The target is a Sel1 repeat family protein from Pseudoalteromonas luteoviolacea.

Target sequence: MEKAMKKLKLLFLLFIPVESIASDITDKEAEKLLILGQKYFSNQQYSNALVVWNKLISTSALGKEKVIQLQSIAESNIGYIYSNGLGVKVDHSKAEEYWLESSKKGNMEAKYHLCYTYGGKKIPGKGIIEASQFCKSAYNFYSSKTNKEYSDEYIIDHISKFYREYKMGEKGLERVNEK

Starting minibinder sequence: DDRFREILRLLFAILRELRNFDDDDDEERYARMKEDIFDLLRKFRENPGDPDSRYWLFMQLRFLYRQLRRNNPNDPTSRRIMFLIEMIFRRLRR

Co-folded model of the target and the binder:
Amino acid sequence: MEKAMKKLKLLFLLFIPVESIASDITDKEAEKLLILGQKYFSNQQYSNALVVWNKLISTSALGKEKVIQLQSIAESNIGYIYSNGLGVKVDHSKAEEYWLESSKKGNMEAKYHLCYTYGGKKIPGKGIIEASQFCKSAYNFYSSKTNKEYSDEYIIDHISKFYREYKMGEKGLERVNEK
Amino acid sequence: DDRFREILRLLFAILRELRNFDDDDDEERYARMKEDIFDLLRKFRENPGDPDSRYWLFMQLRFLYRQLRRNNPNDPTSRRIMFLIEMIFRRLRR
Repeated sequence: MEKAMKKLKLLFLLFIPVESIASDITDKEAEKLLILGQKYFSNQQYSNALVVWNKLISTSALGKEKVIQLQSIAESNIGYIYSNGLGVKVDHSKAEEYWLESSKKGNMEAKYHLCYTYGGKKIPGKGIIEASQFCKSAYNFYSSKTNKEYSDEYIIDHISKFYREYKMGEKGLERVNEK
Repeated sequence: DDRFREILRLLFAILRELRNFDDDDDEERYARMKEDIFDLLRKFRENPGDPDSRYWLFMQLRFLYRQLRRNNPNDPTSRRIMFLIEMIFRRLRR
């Protein structure tokens, strides 16, 4: 049985196309994939955007900090597609999976999405407690930016209003116990 | 709600700016933006009080704003549209 499993693993590796296994991607190629997906997205070609962004995130990025950053942006955008049912059925659990991966890569927009998603109870059994670390991280990041975009101020205000009901803090949002 | 009526008027103003953009070099570039603004206006009008509709509107306008800033930062029409989007963000905060 163990011998058969080792042979099966070897046959599986032999049947995987070289192009799908050994993809080395440059920063320039990763950036092109991200931008192409953004063009598809802005044209409402959401399935094409998913194809291109999934290609980007499936590529090995070990030791390539720029590629990891670009992958995190693609993951954040894919999560948004599933959360809003853009060309796919709405799937909040799938959106959560992509945003968690994006967040692990340091993407603050994904942390804002998780803050909203958990705080808005879009995932059964998850709420403010699960949201708190993501809300805090996103709030601190956007509040500390020296060159804020107008949209950054909306994010800061949205997180602040989300917690105002439970605690009015002088230093910003603080997590409160849910009752 | 007066806030949502104001947002709808601002979306229409963006659409008017895009219709007045008659530069041959930029016509194809802005054609997609007109379709995007039509879709934003239609979807937001369907359910303007819904928090998910407002979140969706915010994210779509954030994508458009960044596209304009990246690709057309000094174009007068682009800057007017970016200003109108900033006004919508201000209304969404309230």

All structures and binding outcomes described here are computational predictions, and none comes from an experiment.

## Phe63 to Met

The first candidate changes Phe63 to Met in helix 3 of the binder, where the aromatic ring rests against the target's Phe41 and Asn77. The substitution is predicted to make no appreciable difference to binding, and the starting sequence remains the best design so far.

Met63 stays against Phe41 and exchanges Asn77 for the target's Tyr80, while a salt bridge between binder Arg93 and target Glu153 disappears. A flexible hydrophobic side chain appears able to stand in for the ring.

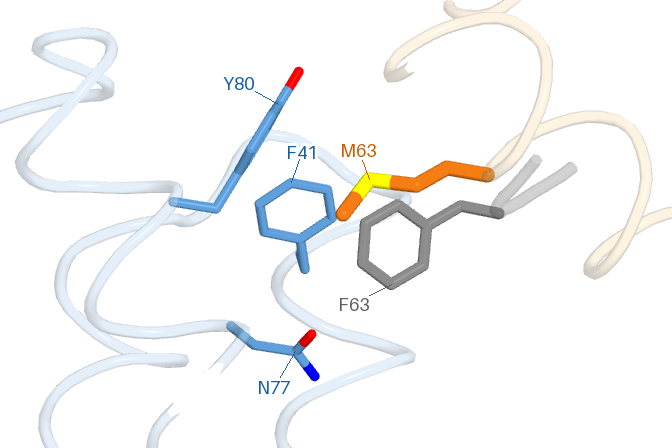
Phe63 to Met, with the old side chain in gray, the new one in orange, and target residues Phe41, Asn77 and Tyr80 in blue. Dashes in these pictures mark polar contacts in a single prediction; the text counts only contacts that most of the models share.

## Arg93 to Ile

Arg93, in binder helix 4, lies against the target's Glu153 and Tyr154 and forms a salt bridge with the glutamate. With Arg93 to Ile, the binder likely ranks alongside the best design so far, and the substitution is not kept.

Ile93 touches both residues as well as target Asp157, and its backbone hydrogen bonds to target Lys161. Elsewhere, binder Asp39 loses its hydrogen bond to target Gln44. The new contacts may offset the lost ones, or the salt bridge may contribute little.

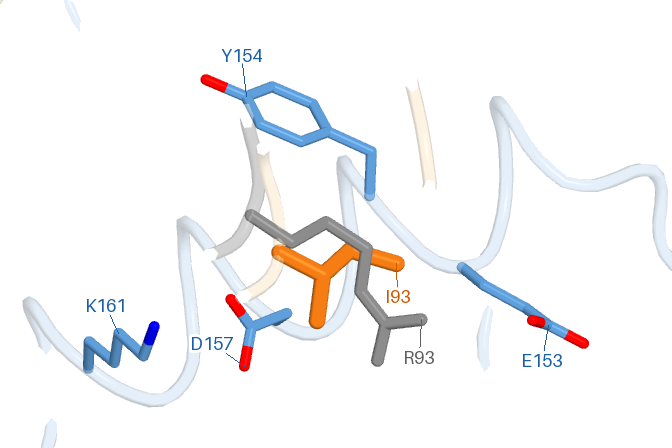
Arg93 to Ile, shown with target residues Glu153, Tyr154, Asp157 and Lys161.

## Arg32 to Met

In binder helix 2, Arg32 both touches and hydrogen bonds to the target's Asn43. The Arg32 to Met variant is expected to bind about as well as the best design so far, which stays unchanged.

Methionine preserves the contact with Asn43 without the hydrogen bond, and the bond from binder Asp39 to target Gln44 is again absent. Neither polar interaction seems essential in this design.

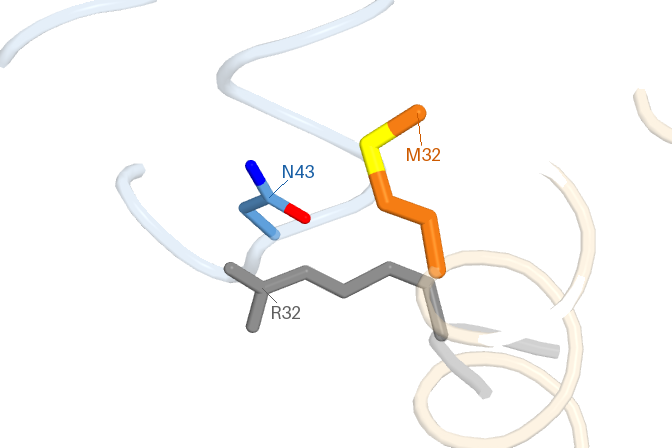
Arg32 to Met beside the target's Asn43.

## Phe89 to His

This candidate changes Phe89 to His in binder helix 4, replacing a ring that sits against the target's Tyr150 and Ser151. The computed effect on affinity is neutral, so phenylalanine stays.

His89 still meets Tyr150 but no longer reaches Ser151. A smaller, more polar ring probably suffices because it still offers the tyrosine a flat surface.

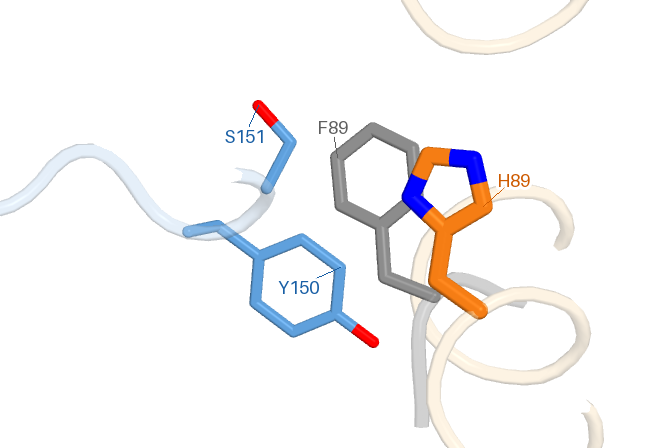
Phe89 to His, with the target's Tyr150 and Ser151.

## Arg32 to Lys

Arg32 to Lys keeps the positive charge on binder helix 2 but removes the guanidinium group of a residue that hydrogen bonds to target Asn43. The change is predicted to leave binding much as it is and is not adopted.

Like methionine, lysine lies against Asn43 without the hydrogen bond. A long side chain, charged or not, seems sufficient here in the starting design.

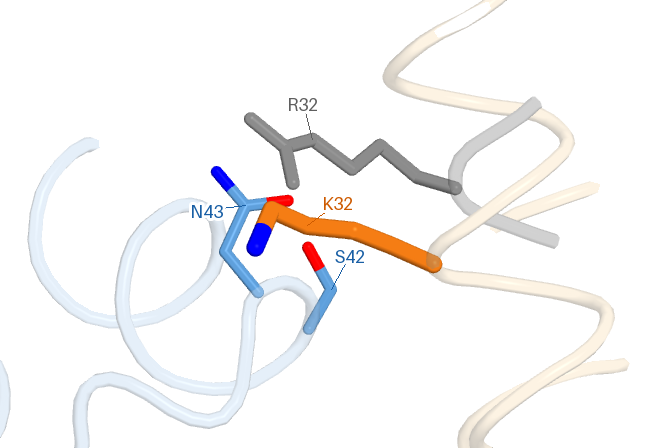
Arg32 to Lys near target residues Ser42 and Asn43.

## Asp39 to Glu

Asp39 of binder helix 2 hydrogen bonds to the target's Gln44, and Asp39 to Glu lengthens it by one methylene group. The candidate is modelled as level with the best design so far and is set aside.

Glu39 makes no persistent contact with the target. Since the bond to Gln44 disappears without evident cost, it is probably peripheral to binding.

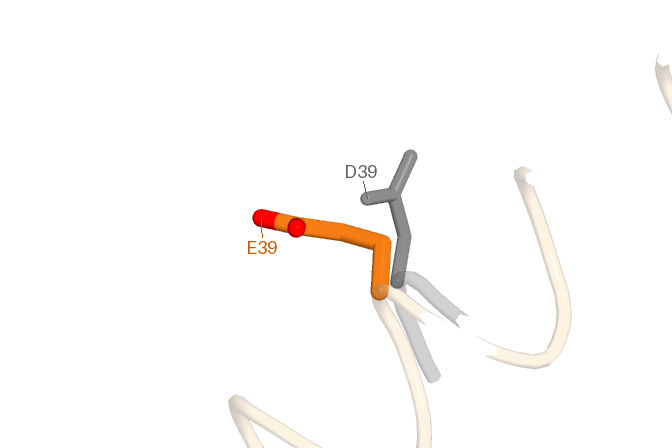
Asp39 to Glu, with the earlier binder superimposed on the new pose and no target residue near enough to draw.

## Glu86 to Lys

Glu86 to Lys reverses the charge of a residue in binder helix 4 that rests on the target's Tyr150. The variant is expected to bind about as avidly as the best design so far, and glutamate is retained.

Lys86 rests on the same tyrosine. The contact probably depends on the aliphatic stretch common to both side chains more than on their charged tips.

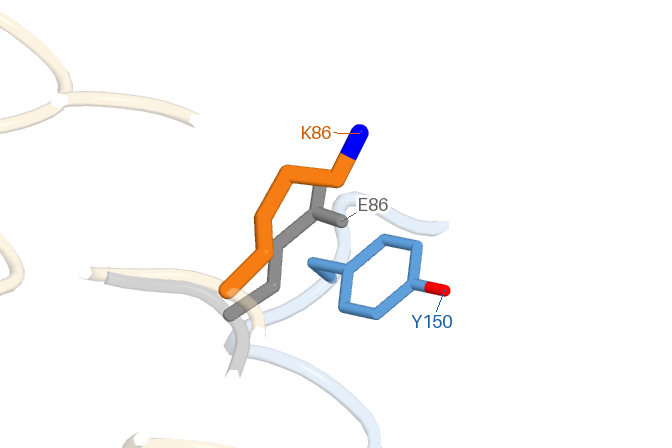
Glu86 to Lys next to the target's Tyr150.

## Arg69 to His

Arg69, in binder helix 3, lies against the target's Glu149 and forms a salt bridge with it. Arg69 to His is predicted to be affinity-neutral and is not carried forward.

The shorter histidine finds no stable partner on the target, and binder Arg93 also loses its salt bridge to target Glu153. These ion pairs may add little, as is common when water competes for the charges.

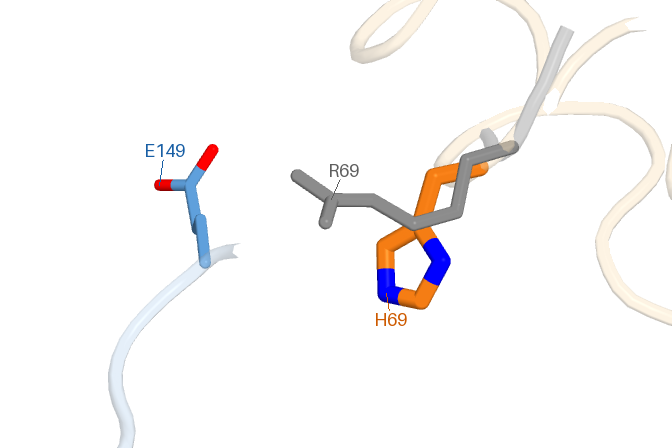
Arg69 to His, shown with target Glu149.

## Asp52 to Ile

Asp52, early in binder helix 3, hydrogen bonds to the target's Tyr116 and forms a salt bridge with its Lys122. Asp52 to Ile is predicted to weaken binding, so aspartate stays.

The variant cannot be placed reliably on the target, leaving its contacts unknown. An isoleucine side chain can supply neither polar interaction, which suggests that the carboxylate helps to anchor this end of the helix.

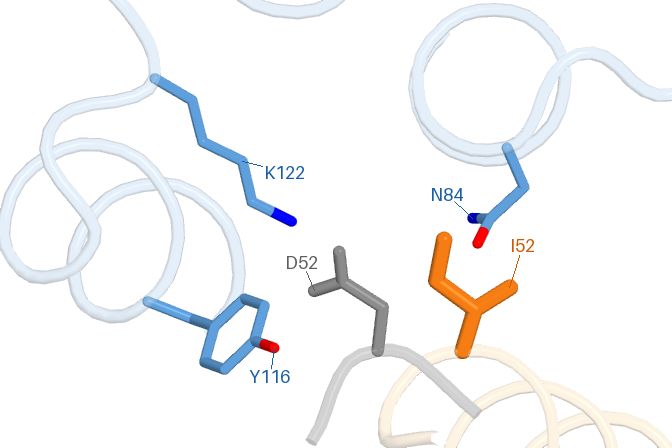
Asp52 to Ile, with target residues Asn84, Tyr116 and Lys122.

## Trp56 to Lys

Trp56 of binder helix 3 lies against the target's Tyr80 and Asn84, and its backbone hydrogen bonds to Tyr80. With Trp56 to Lys, the binder ranks above the best design so far in predicted binding, and later candidates inherit the substitution.

Lys56 only grazes Tyr80 and Asn84. Binder Arg32 gains a hydrogen bond to the backbone of target Asn43, while binder Asp39 loses its bond to target Gln44. These contacts do not readily explain the gain, although removing the bulky indole may let the helix settle more favorably.

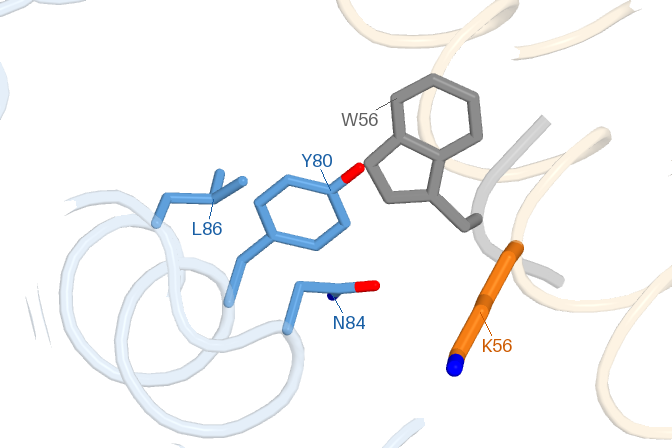
Trp56 to Lys among the target's Tyr80, Asn84 and Leu86.

## Leu92 to Gln

Leu92, near the end of binder helix 4, touches the target's Tyr154. The Leu92 to Gln variant is expected to bind more avidly than the best design so far and takes its place.

Gln92 keeps that contact, but others shift. Binder Tyr55 now lies against target His113, and binder Met59 against target Tyr112. Binder Phe58 leaves target Ser151 and Ile155, binder Arg93 leaves Tyr154, and binder Arg29 approaches the similarly charged target Lys39. The benefit may come from a reseating of helix 3 more than from the glutamine's own contact.

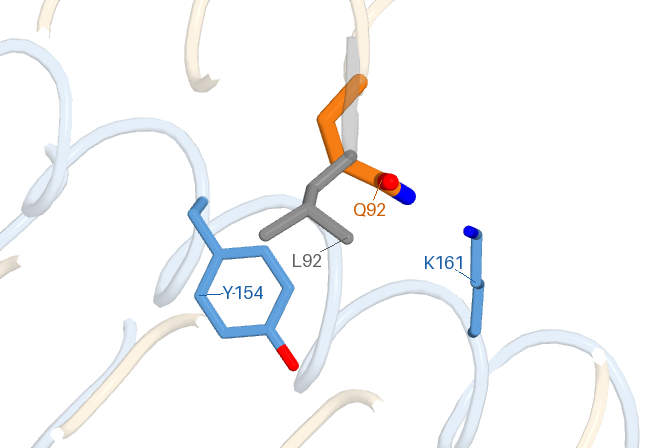
Leu92 to Gln, shown with target residues Tyr154 and Lys161.

## Arg32 to Leu

In the design carrying Lys56 and Gln92, Arg32 of binder helix 2 rests on the target's Gln44. Arg32 to Leu is computed to reduce affinity and is discarded.

Leu32 touches target Asn43 and Gln44, with a backbone hydrogen bond to the latter. Binder Arg62 loses contact with target Ile155, while binder Arg29 and Arg66 are no longer close to target Lys39 and Lys145, respectively. Most of these changes look favorable, so the contacts do not clearly account for the result.

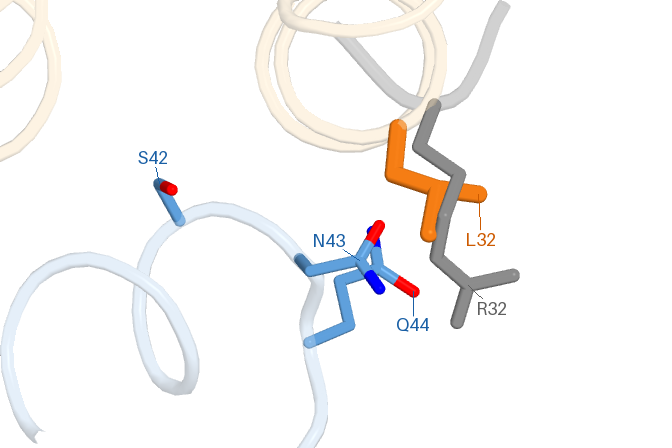
Arg32 to Leu beside the target's Ser42, Asn43 and Gln44.

## Arg32 to Gln

Arg32 to Gln puts a neutral amide at the same binder position, in place of the arginine that touches target Gln44. The substitution is predicted to make binding worse, and arginine is again retained.

Gln32 also touches Gln44, so the contacts offer no explanation. Glutamine and leucine have less reach than arginine, which may matter, but the tolerated methionine and lysine belong to an earlier background and are not directly comparable.

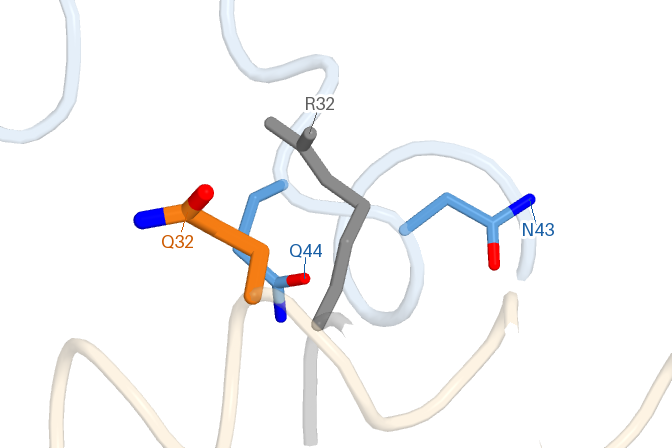
Arg32 to Gln, with target residues Asn43 and Gln44.

## Gln60 to Asp

Gln60, in binder helix 3, now makes only a glancing contact with the target's Tyr80. With Gln60 to Asp, the binder is predicted to outrank the best design so far, and the substitution is carried forward.

Asp60 hydrogen bonds to Tyr80, as does the backbone of binder Lys56, and binder Arg29 is no longer near target Lys39. A short carboxylate is a good acceptor for a tyrosine hydroxyl and plausibly secures the middle of the helix.

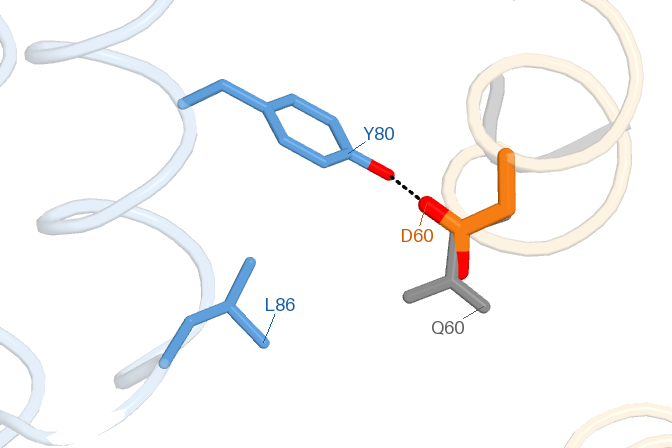
Gln60 to Asp near the target's Tyr80 and Leu86.

## Arg66 to Tyr

Arg66 of binder helix 3 forms salt bridges with the target's Glu109 and Glu149, though it also lies near the target's positive Lys145. The Arg66 to Tyr variant is expected to bind less avidly than the best design so far and is not kept.

Tyr66 lies against Glu149 but forms neither salt bridge. Pairing with the glutamates appears to be worth more than relief from the nearby lysine.

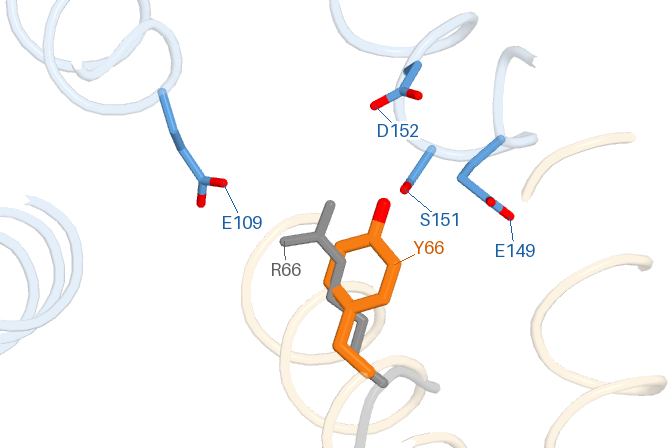
Arg66 to Tyr, with target residues Glu109, Glu149, Ser151 and Asp152.

## Met59 to Lys

Met59, in the middle of binder helix 3, nestles among the target's Tyr80, Tyr112, His113, Tyr154 and Ile155. Met59 to Lys brings a large loss of predicted affinity, and methionine stays.

No dependable bound arrangement emerges for this variant. The likely cause is that lysine, although similar in shape, would have to shed water from its charge to enter a largely aromatic and hydrophobic pocket.

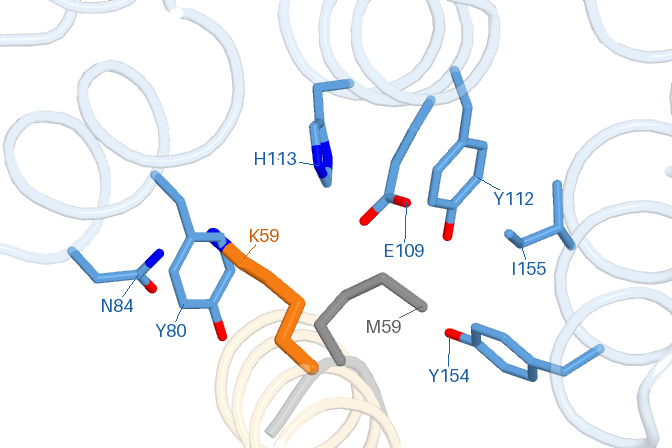
Met59 to Lys, superimposed on the earlier design's pose, with target residues including Tyr80, Tyr112, His113, Tyr154 and Ile155.

## Asp36 to Ile

Asp36, in binder helix 2, touches and hydrogen bonds to the target's Gln44. Asp36 to Ile is predicted to improve binding, making this candidate the best design so far.

Ile36 stays against Gln44 without the hydrogen bond. A nonpolar side chain with greater helix propensity may suit the site, since it costs less to desolvate than a carboxylate, though the contacts alone do not establish this.

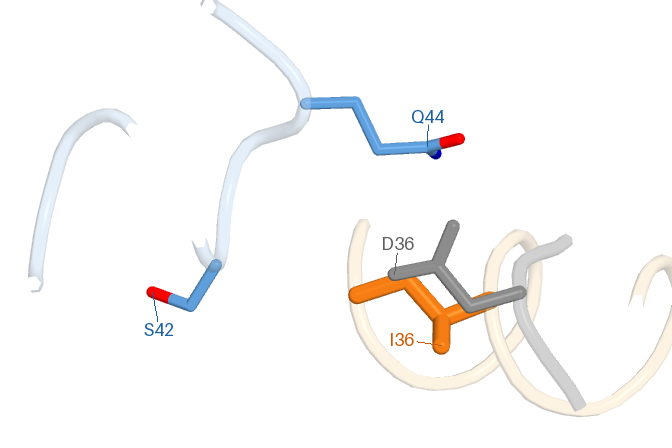
Asp36 to Ile beside target residues Ser42 and Gln44.

## The final design and what the target favors

The best design overall combines Trp56 to Lys, Leu92 to Gln, Gln60 to Asp and Asp36 to Ile. It is predicted to bind far better than the starting design, and its interface is modelled with confidence.

Final sequence: DDRFREILRLLFAILRELRNFDDDDDEERYARMKEIIFDLLRKFRENPGDPDSRYKLFMDLRFLYRQLRRNNPNDPTSRRIMFLIEMIFRRQRR

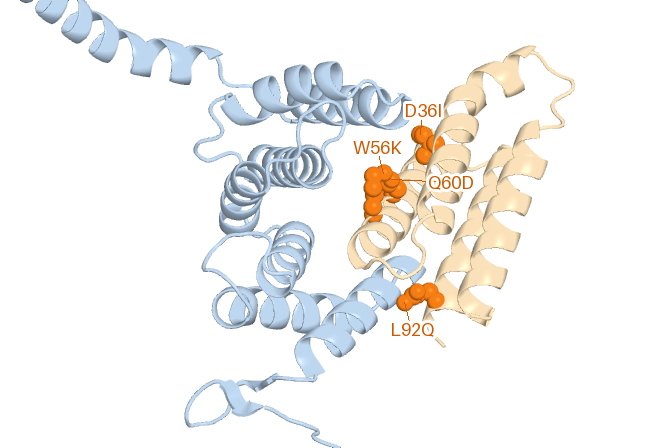
The final complex, with the target in pale blue, the binder in pale orange, and side chains that differ from the start as orange spheres.

The predictions favor an interface carried by binder helix 3. They call for a hydrophobic methionine at position 59 in the target's tyrosine-rich pocket, an aspartate at 52 for target Tyr116 and Lys122, another at 60 for target Tyr80, and an arginine at 66 for target Glu109 and Glu149. Lysine is preferred to tryptophan at 56. Binder Tyr55, among the target's aromatic residues, and binder Arg62, paired with target Glu109 and Asp152, also look central, although no candidate tests them.

On the binder's flanking helices, the predictions favor isoleucine at 36, glutamine at 92, and arginine over leucine or glutamine at 32. Binder positions 39, 63, 69, 86, 89 and 93 each tolerate the one alternative tried in the starting design. The changes to avoid are removing the carboxylate at 52, giving up the salt bridges at 66 and, above all, placing a positive charge in the pocket occupied by Met59.